The target is a protease from Glutamicibacter, possibly a single domain of it. Its binding site combines helical surfaces with neighbouring strands and loops.

Target sequence: MADLADSRVLAIASNLGVEQNTMKLPLEYLHAAGALIGIAAPELGPVHTVDPEDAEGQCFTADQTLEEVSEHDYDLLLVPGGLLNADLLRTNLFAQRIVNVFAAEHKPIAAAGHAPWLLVNSRLVNGKSLTSSPSLRADLENAGGSWRAEPVVICTALDWPLVTTRGPEEAGHFIKAIDTALAQQLNTSS

Starting 66-residue minibinder: RNETFETRFDLPEDREVYERAIAAAAEEEDEDERFDINLLAAYFGAAEDPERRRELRAQLEEILAR

Folding the sequences together gives this model.
């Protein structure tokens, strides 16, 4: 929580179907705290979001493609929610590479709502404690995870930090856990 | 780097309040207070409804006046 200035945060998403508040609110907080934000998607340009009532949300801009991401450049990975976003993202091989490299480099991954489907397809759930949208519980348990009915779960098992949240209504808890995980990462790398 | 966060305020006074809040948080030694100021600033920057934005601005101004 101390000093996030000039930390480097990557958000990855599909170009549509992103849940607005699990992307917007964490990134606004991290930006306010001094972080440098990158956004990657399958294609450069618009990233379309939806709000909790499925109305059209704010549009973000992907400044790089998933293929071109250099994972070493970043301290924290954010994977926002959204049912369509997560379902498209989970089969993207570059998205799977990104989460695997973050885990292998012992860097924190924050995932909201349906985003843990990407971790299922990337074979990163086994042995982790996590939460998600309740609809994913069976999938996560079948993949070997310990699902928790909590607003936010922080898990450091297997030597990489994972922060998960049930959904956008838990934004304050999610952001606080992200702040802590990023601050710890910066202390480790300094 | 990502320009989405560079131009989100229509009113100069809103941008000024936001920047003052960020500066105050950066100098705040209490970690919980620093988090709270940055979070309120984030909600202020994220607000699309003018009435909600005015309410959040007032909360930030109250904190900055302390």
């Amino acid at each position: 929580m101390a000093d996030l200035a000039d930390s480097r945060v990557l958000a990855i998403a599909s170009n549509l179907g992103v849940e607005q508040n699990t992307m917007k609110l964490p990134l606004e907080y991290l930006h306010a705290a001094g972080a440098l934000i990158g956004i990657a998607a399958p294609e450069l340009g618009p990233v379309h979001t939806v709000d909790p009532e499925d109305a059209e949300g704010q549009c973000f801009t992907a400044d790089q493609t998933l293929e071109e991401v250099s994972e070493h450049d970043y301290d924290l990975l954010l994977v926002p929610g959204g049912l369509l976003n997560a379902d498209l993202l989970r089969t993207n091989l570059f998205a799977q590479r990104i989460v695997n490299v973050f885990a292998a480099e012992h860097k924190p991954i924050a995932a909201a709502g349906h985003a843990p489907w990407l971790l299922v397809n990337s074979r990163l759930v086994n042995g982790k404690s996590l939460t998600s949208s309740p609809s994913l519980r069976a999938d996560l348990e079948n993949a070997g995870g310990s699902w928790r009915a909590e607003p936010v779960v922080i898990c450091t098992a297997l030597d990489w930090p994972l922060v998960t949240t049930r959904g956008p209504e838990e934004a304050g808890h999610f952001i606080k856990a992200i702040d802590t995980a990023l601050a710890q990462q910066l202390n480790t790398s300094s | 780097r990502n320009e989405t966060f560079e131009t989100r305020f229509d009113l100069p006074e809103d941008r000024e309040v936001y920047e003052r809040a960020i500066a105050a948080a950066a100098e705040e030694e209490d970690e919980d207070e620093r988090f709270d100021i940055n979070l309120l600033a984030a909600y202020f920057g994220a607000a699309e409804d003018p009435e909600r934005r005015r309410e959040l601005r007032a909360q930030l101004e109250e904190i900055l006046a302390r």

All structures and binding changes here are computed, not measured. Each round makes one or two swaps in the baseline, the best binder so far.

## Round 1

Problem: What is the predicted net effect of I22→V with E48→K on binding?

Solution: A net gain, so both swaps enter the baseline. Position 22, in helix 1, still rests against target A32. Loop residue 48 trades a salt bridge with target K24 for bridges to target D51 and D54. Binder E3 and T7 also engage target R8 and E28 respectively, while binder N2 loses contacts. Neither swap can be credited alone.

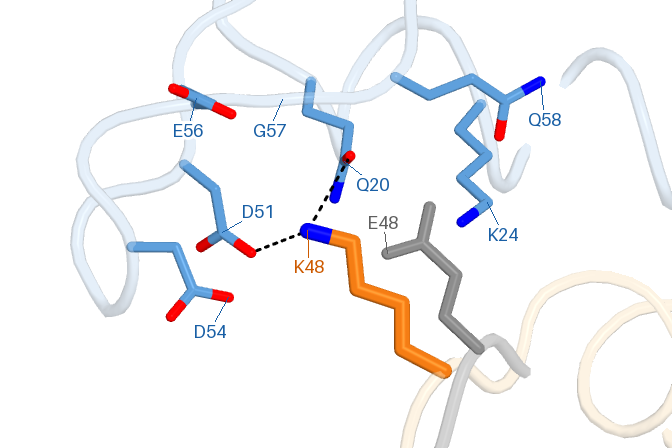
E48→K near target K24, D51 and D54, with the old side chain gray, the new orange and target residues blue. The close-ups each come from a single predicted structure, whose polar contacts are dashed; the discussion ignores those that don't recur across predictions.

## Round 2

Problem: Is A26→V predicted to be affinity-enhancing, affinity-reducing or affinity-neutral?

Solution: Strongly affinity-reducing. This helix 1 position loses its backbone hydrogen bond to target M1, and binder E3 loses its salt bridge. Branched valine may fit poorly here.

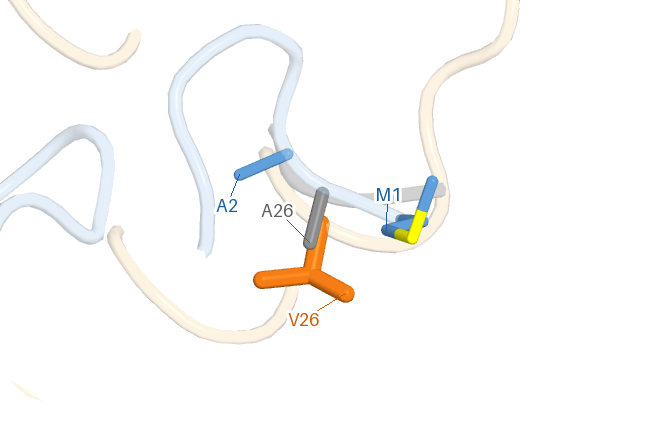
A26→V beside target M1 and A2.

## Round 3

Problem: Give a verdict on N2→R with Y43→W: tighter, looser or the same predicted binding?

Solution: Looser. Loop residue 2 only grazes the target either way, and position 43, in helix 2, keeps its contact with target L25. Binder R1 gains a salt bridge to target D73, but binder K48 approaches target K24. These contacts offer no clear explanation.

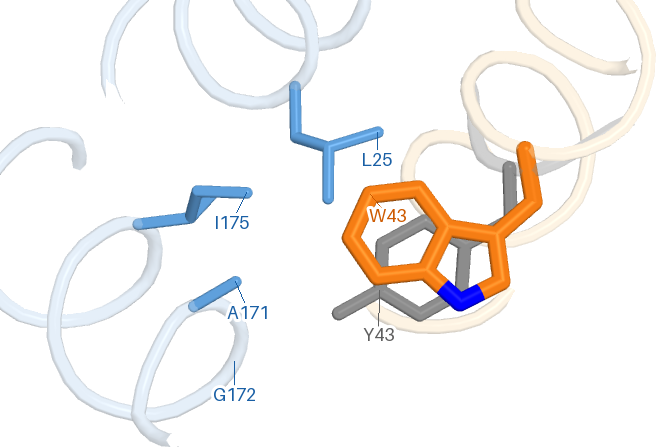
Y43→W near target L25 and I175.

## Round 4

Problem: In your opinion, does A26→S with F35→Y push predicted affinity up or down?

Solution: Down. In helix 2, tyrosine preserves phenylalanine's packing and adds hydrogen bonds to the backbone of target G172 and K176. However, position 26 releases target M1 and binder E3 loses its salt bridge, which may outweigh those additions.

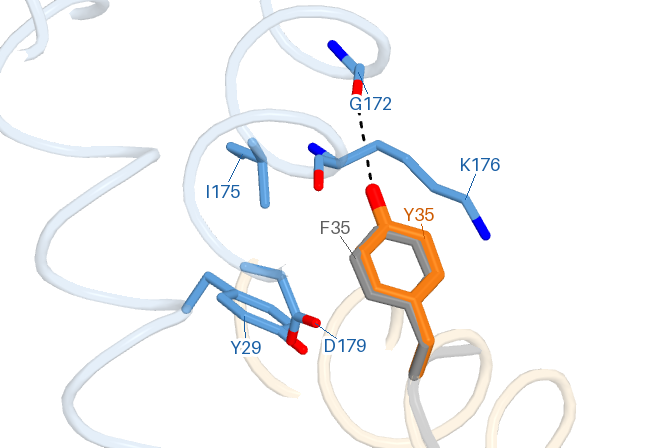
F35→Y among target Y29, G172, I175 and K176.

## Round 5

Problem: Would the L39→K variant be expected to lose grip on the target?

Solution: Yes, its predicted grip loosens greatly. Leucine in helix 2 lies against target Y29 and I175, whereas lysine keeps only Y29. Placing a charge on this hydrophobic patch is probably costly.

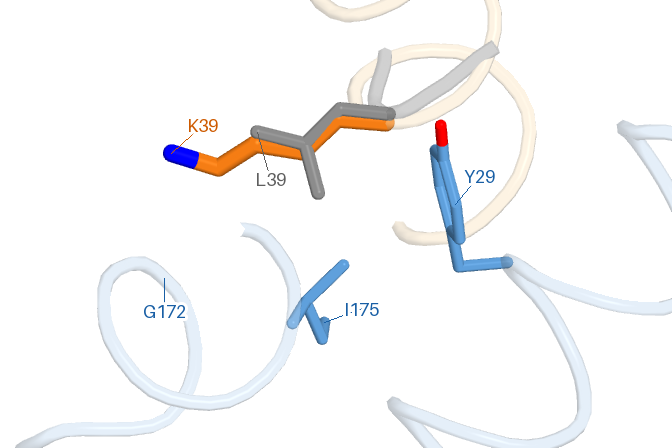
L39→K beside target Y29 and I175.

## Round 6

Problem: What net effect does E6→N have on modelled binding?

Solution: A net loss. Both side chains merely brush target H31 from the binder's opening loop, so local contacts explain little. Binder E3 does lose its salt bridge to target R8.

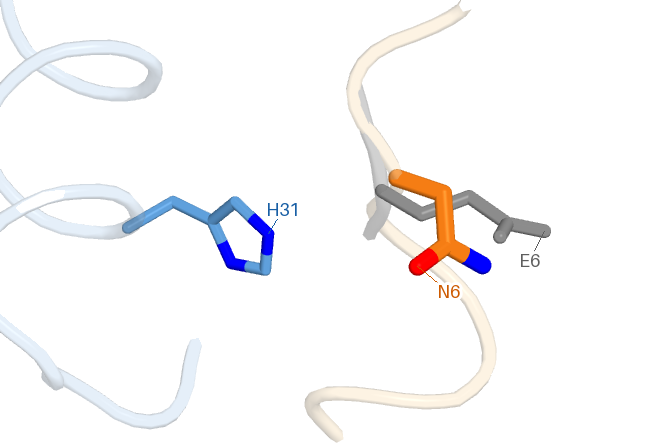
E6→N beside target H31.

## Round 7

Problem: How would you categorise Y18→A: enhancing, reducing or neutral for predicted affinity?

Solution: Sharply reducing. The tyrosine in helix 1 only skims target H31 and A32, yet the alanine variant cannot be placed reliably on the target. The ring may support the binder's own fold.

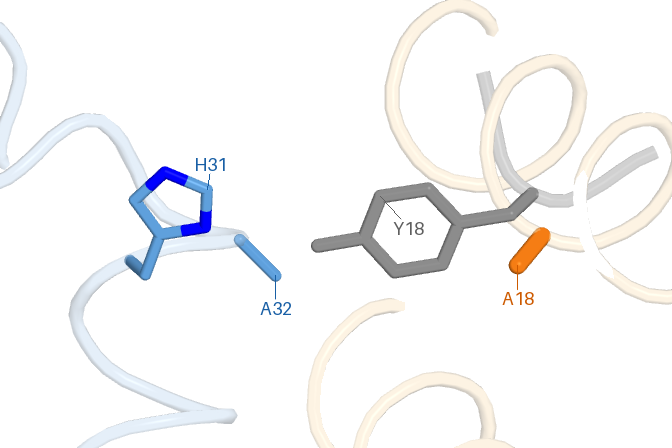
Y18→A near target H31 and A32.

## Round 8

Problem: What is your verdict on N38→S: is computed binding tighter, looser or the same?

Solution: Much looser. Asparagine in helix 2 spans target Y29 and A33, while serine touches only Y29. It seems too short to fill the space.

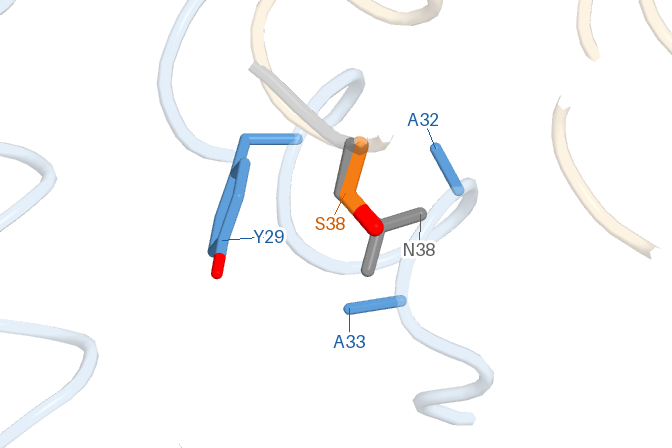
N38→S near target Y29, A32 and A33.

## Round 9

Problem: Do you think F5→D with N38→K moves predicted affinity up or down?

Solution: Far down, and no dependable binding arrangement emerges. In the baseline, loop residue F5 nestles among target L27, E28, H31, I37 and F60, while binder N38 meets target Y29 and A33. Charges probably suit these largely nonpolar surfaces poorly, though the two effects cannot be separated.

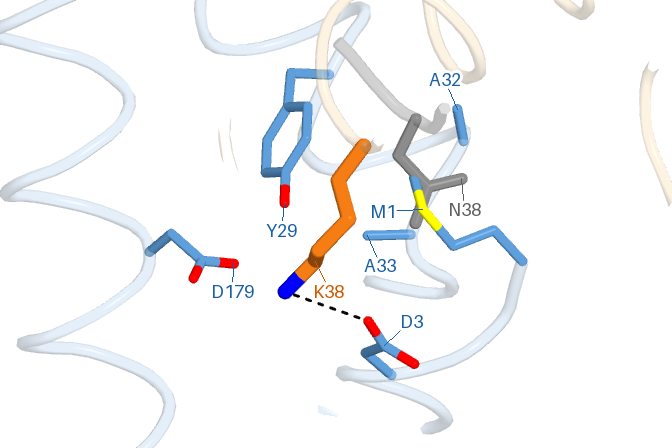
N38→K near target Y29, A33 and D179.

## Round 10

Problem: If Y43→N were made, would the binder's predicted grip weaken?

Solution: Yes, greatly. Tyrosine covers target L25 from helix 2, but the smaller, polar asparagine hardly reaches it. Lost hydrophobic contact is the likely cause.

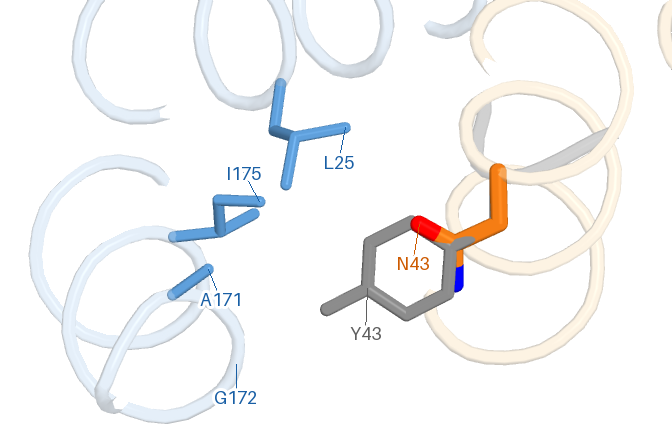
Y43→N near target L25 and A171.

## Round 11

Problem: What is the expected net effect on binding of F35→W?

Solution: A large net loss. Phenylalanine fits against target Y29, I175, K176 and D179. Tryptophan exchanges the last of these for target M1, and salt bridges from binder D32 to target K176 and from binder E3 to target R8 disappear. The larger ring may shift helix 2.

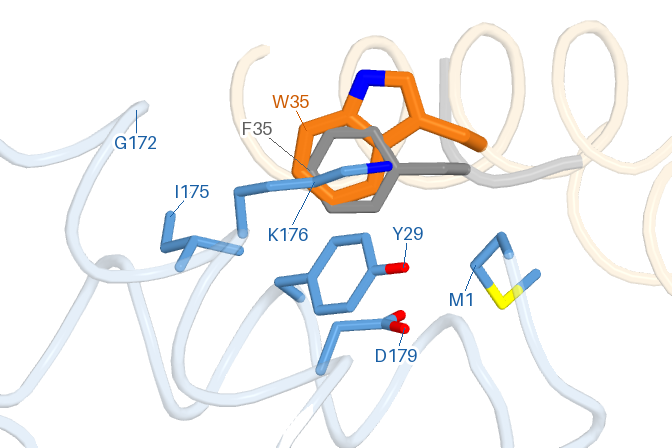
F35→W among target M1, Y29, K176 and D179.

## Round 12

Problem: In the predictions, is R34→N affinity-enhancing, affinity-reducing or affinity-neutral?

Solution: Strongly affinity-reducing. Arginine in helix 2 forms a salt bridge with target D3, whereas the variant's placement is uncertain. Asparagine presumably lacks the reach and charge to substitute.

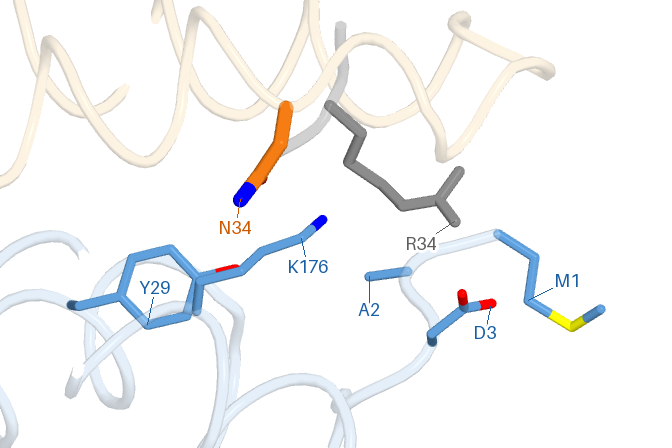
R34→N, laid onto the baseline's pose, near target M1 and D3.

## Round 13

Problem: Judge K48→R: tighter, looser or the same modelled binding?

Solution: Tighter, and the swap joins the baseline. Local contacts do not explain this, since the loop residue gives up its bridges to target D51 and D54 and sits near the like-charged target K24. The gain may arise elsewhere, as the backbone of binder T4 now hydrogen-bonds to target I37 and D63.

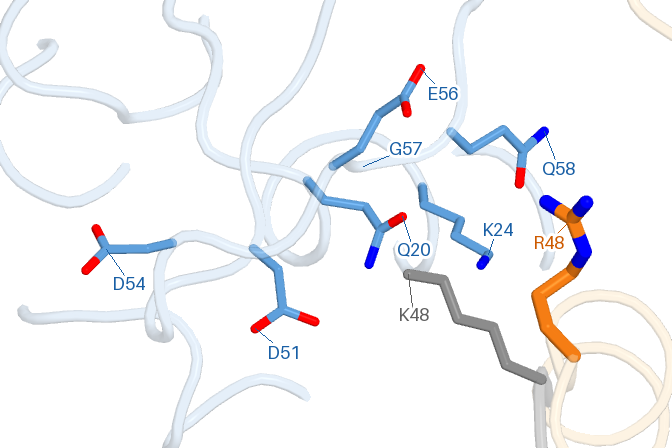
K48→R near target K24, D51 and D54.

## Round 14

Problem: Would you say E3→M pushes computed affinity up or down?

Solution: Neither, it seems, so the baseline keeps glutamate. This loop position loses its salt bridge to target R8 and hydrogen bond to target Y74. Methionine still lies against target L36, I37, G38 and Y74, touches target R8, and makes a backbone hydrogen bond to target D63, which may compensate.

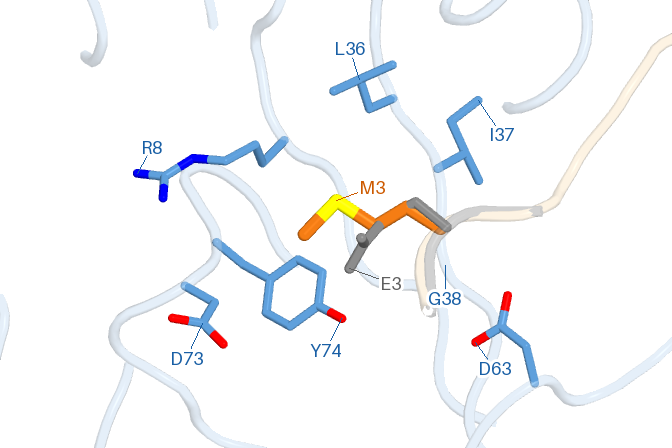
E3→M among target R8, I37, D63 and Y74.

## Round 15

Problem: Is the L39→I variant predicted to lose grip?

Solution: Yes, its modelled grip loosens. Isoleucine still contacts target Y29 and I175, but binder E3 loses its salt bridge and some packing. Branching nearer the backbone may alter how helix 2 sits.

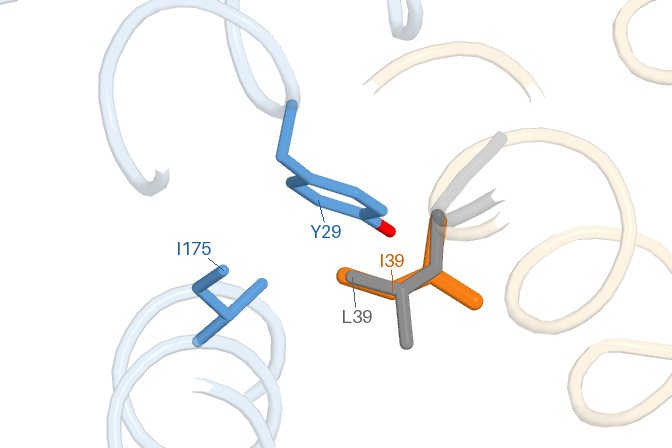
L39→I beside target Y29 and I175.

## Round 16

Problem: What net change in binding is predicted for T7→S with N38→Y?

Solution: A net loss. Tyrosine retains asparagine's contacts with target Y29, A32 and A33, but loop residue 7 loses its hydrogen bonds to target E28 and H31. Binder E3 also sheds contacts. New ones, including a salt bridge from binder R8 to target E28, apparently fall short of compensating.

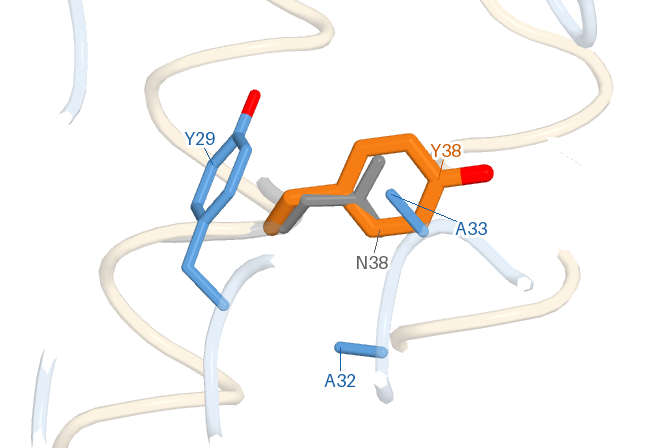
N38→Y near target Y29, A32 and A33.

## Round 17

Problem: Would you class E3→V with A26→G as enhancing, reducing or neutral for expected affinity?

Solution: Heavily reducing. Valine keeps only a faint touch on target I37 out of glutamate's contacts, and glycine loses alanine's light contact with target M1. Binder T4 and T7 lose hydrogen bonds too. Valine may unsettle the loop, or glycine may weaken helix 1.

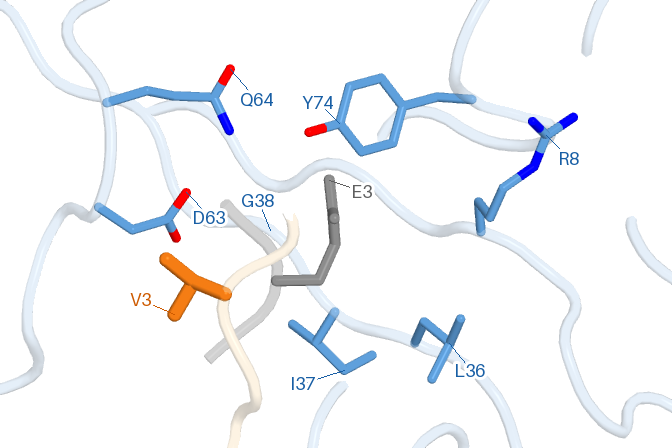
E3→V near target R8, I37 and Y74.

## The resulting design

The best design comes from round 13. It carries I22→V and E48→R relative to the start and is predicted to bind far better.

Final sequence: RNETFETRFDLPEDREVYERAVAAAAEEEDEDERFDINLLAAYFGAARDPERRRELRAQLEEILAR

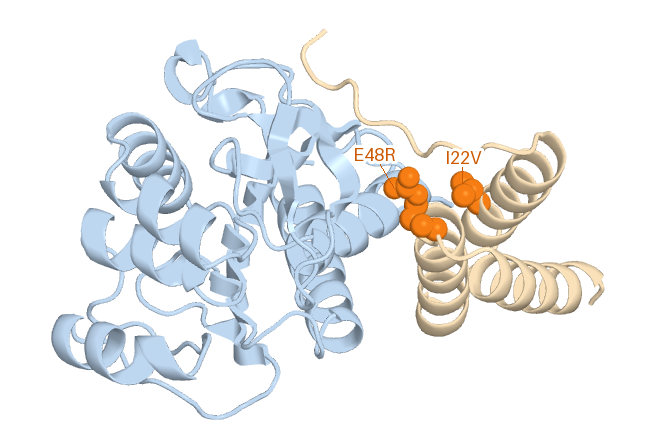
The final complex, with the target pale blue, the binder pale orange and side chains that differ from the start as orange spheres.

## What this target wants

The predictions favor closely fitted hydrophobic side chains on helix 2: binder F35 and L39 against target Y29 and I175, and binder Y43 over target L25. Beside them, they favor asparagine at 38 and positively charged arginine at 34. Helix 1 fares best with tyrosine at 18 and alanine at 26, while valine at 22 is never tested alone.

In the opening loop, the favored design has aromatic F5 in a largely nonpolar pocket, hydrogen-bonding threonines at 4 and 7, and a long side chain, glutamate or methionine, at 3. At binder position 48, arginine is preferred to lysine, for unclear reasons.

The predictions discourage putting charge on the hydrophobic patches, shortening binder residues 18, 34, 38 or 43, enlarging 35 to tryptophan, and placing beta-branched side chains at 26 or 39.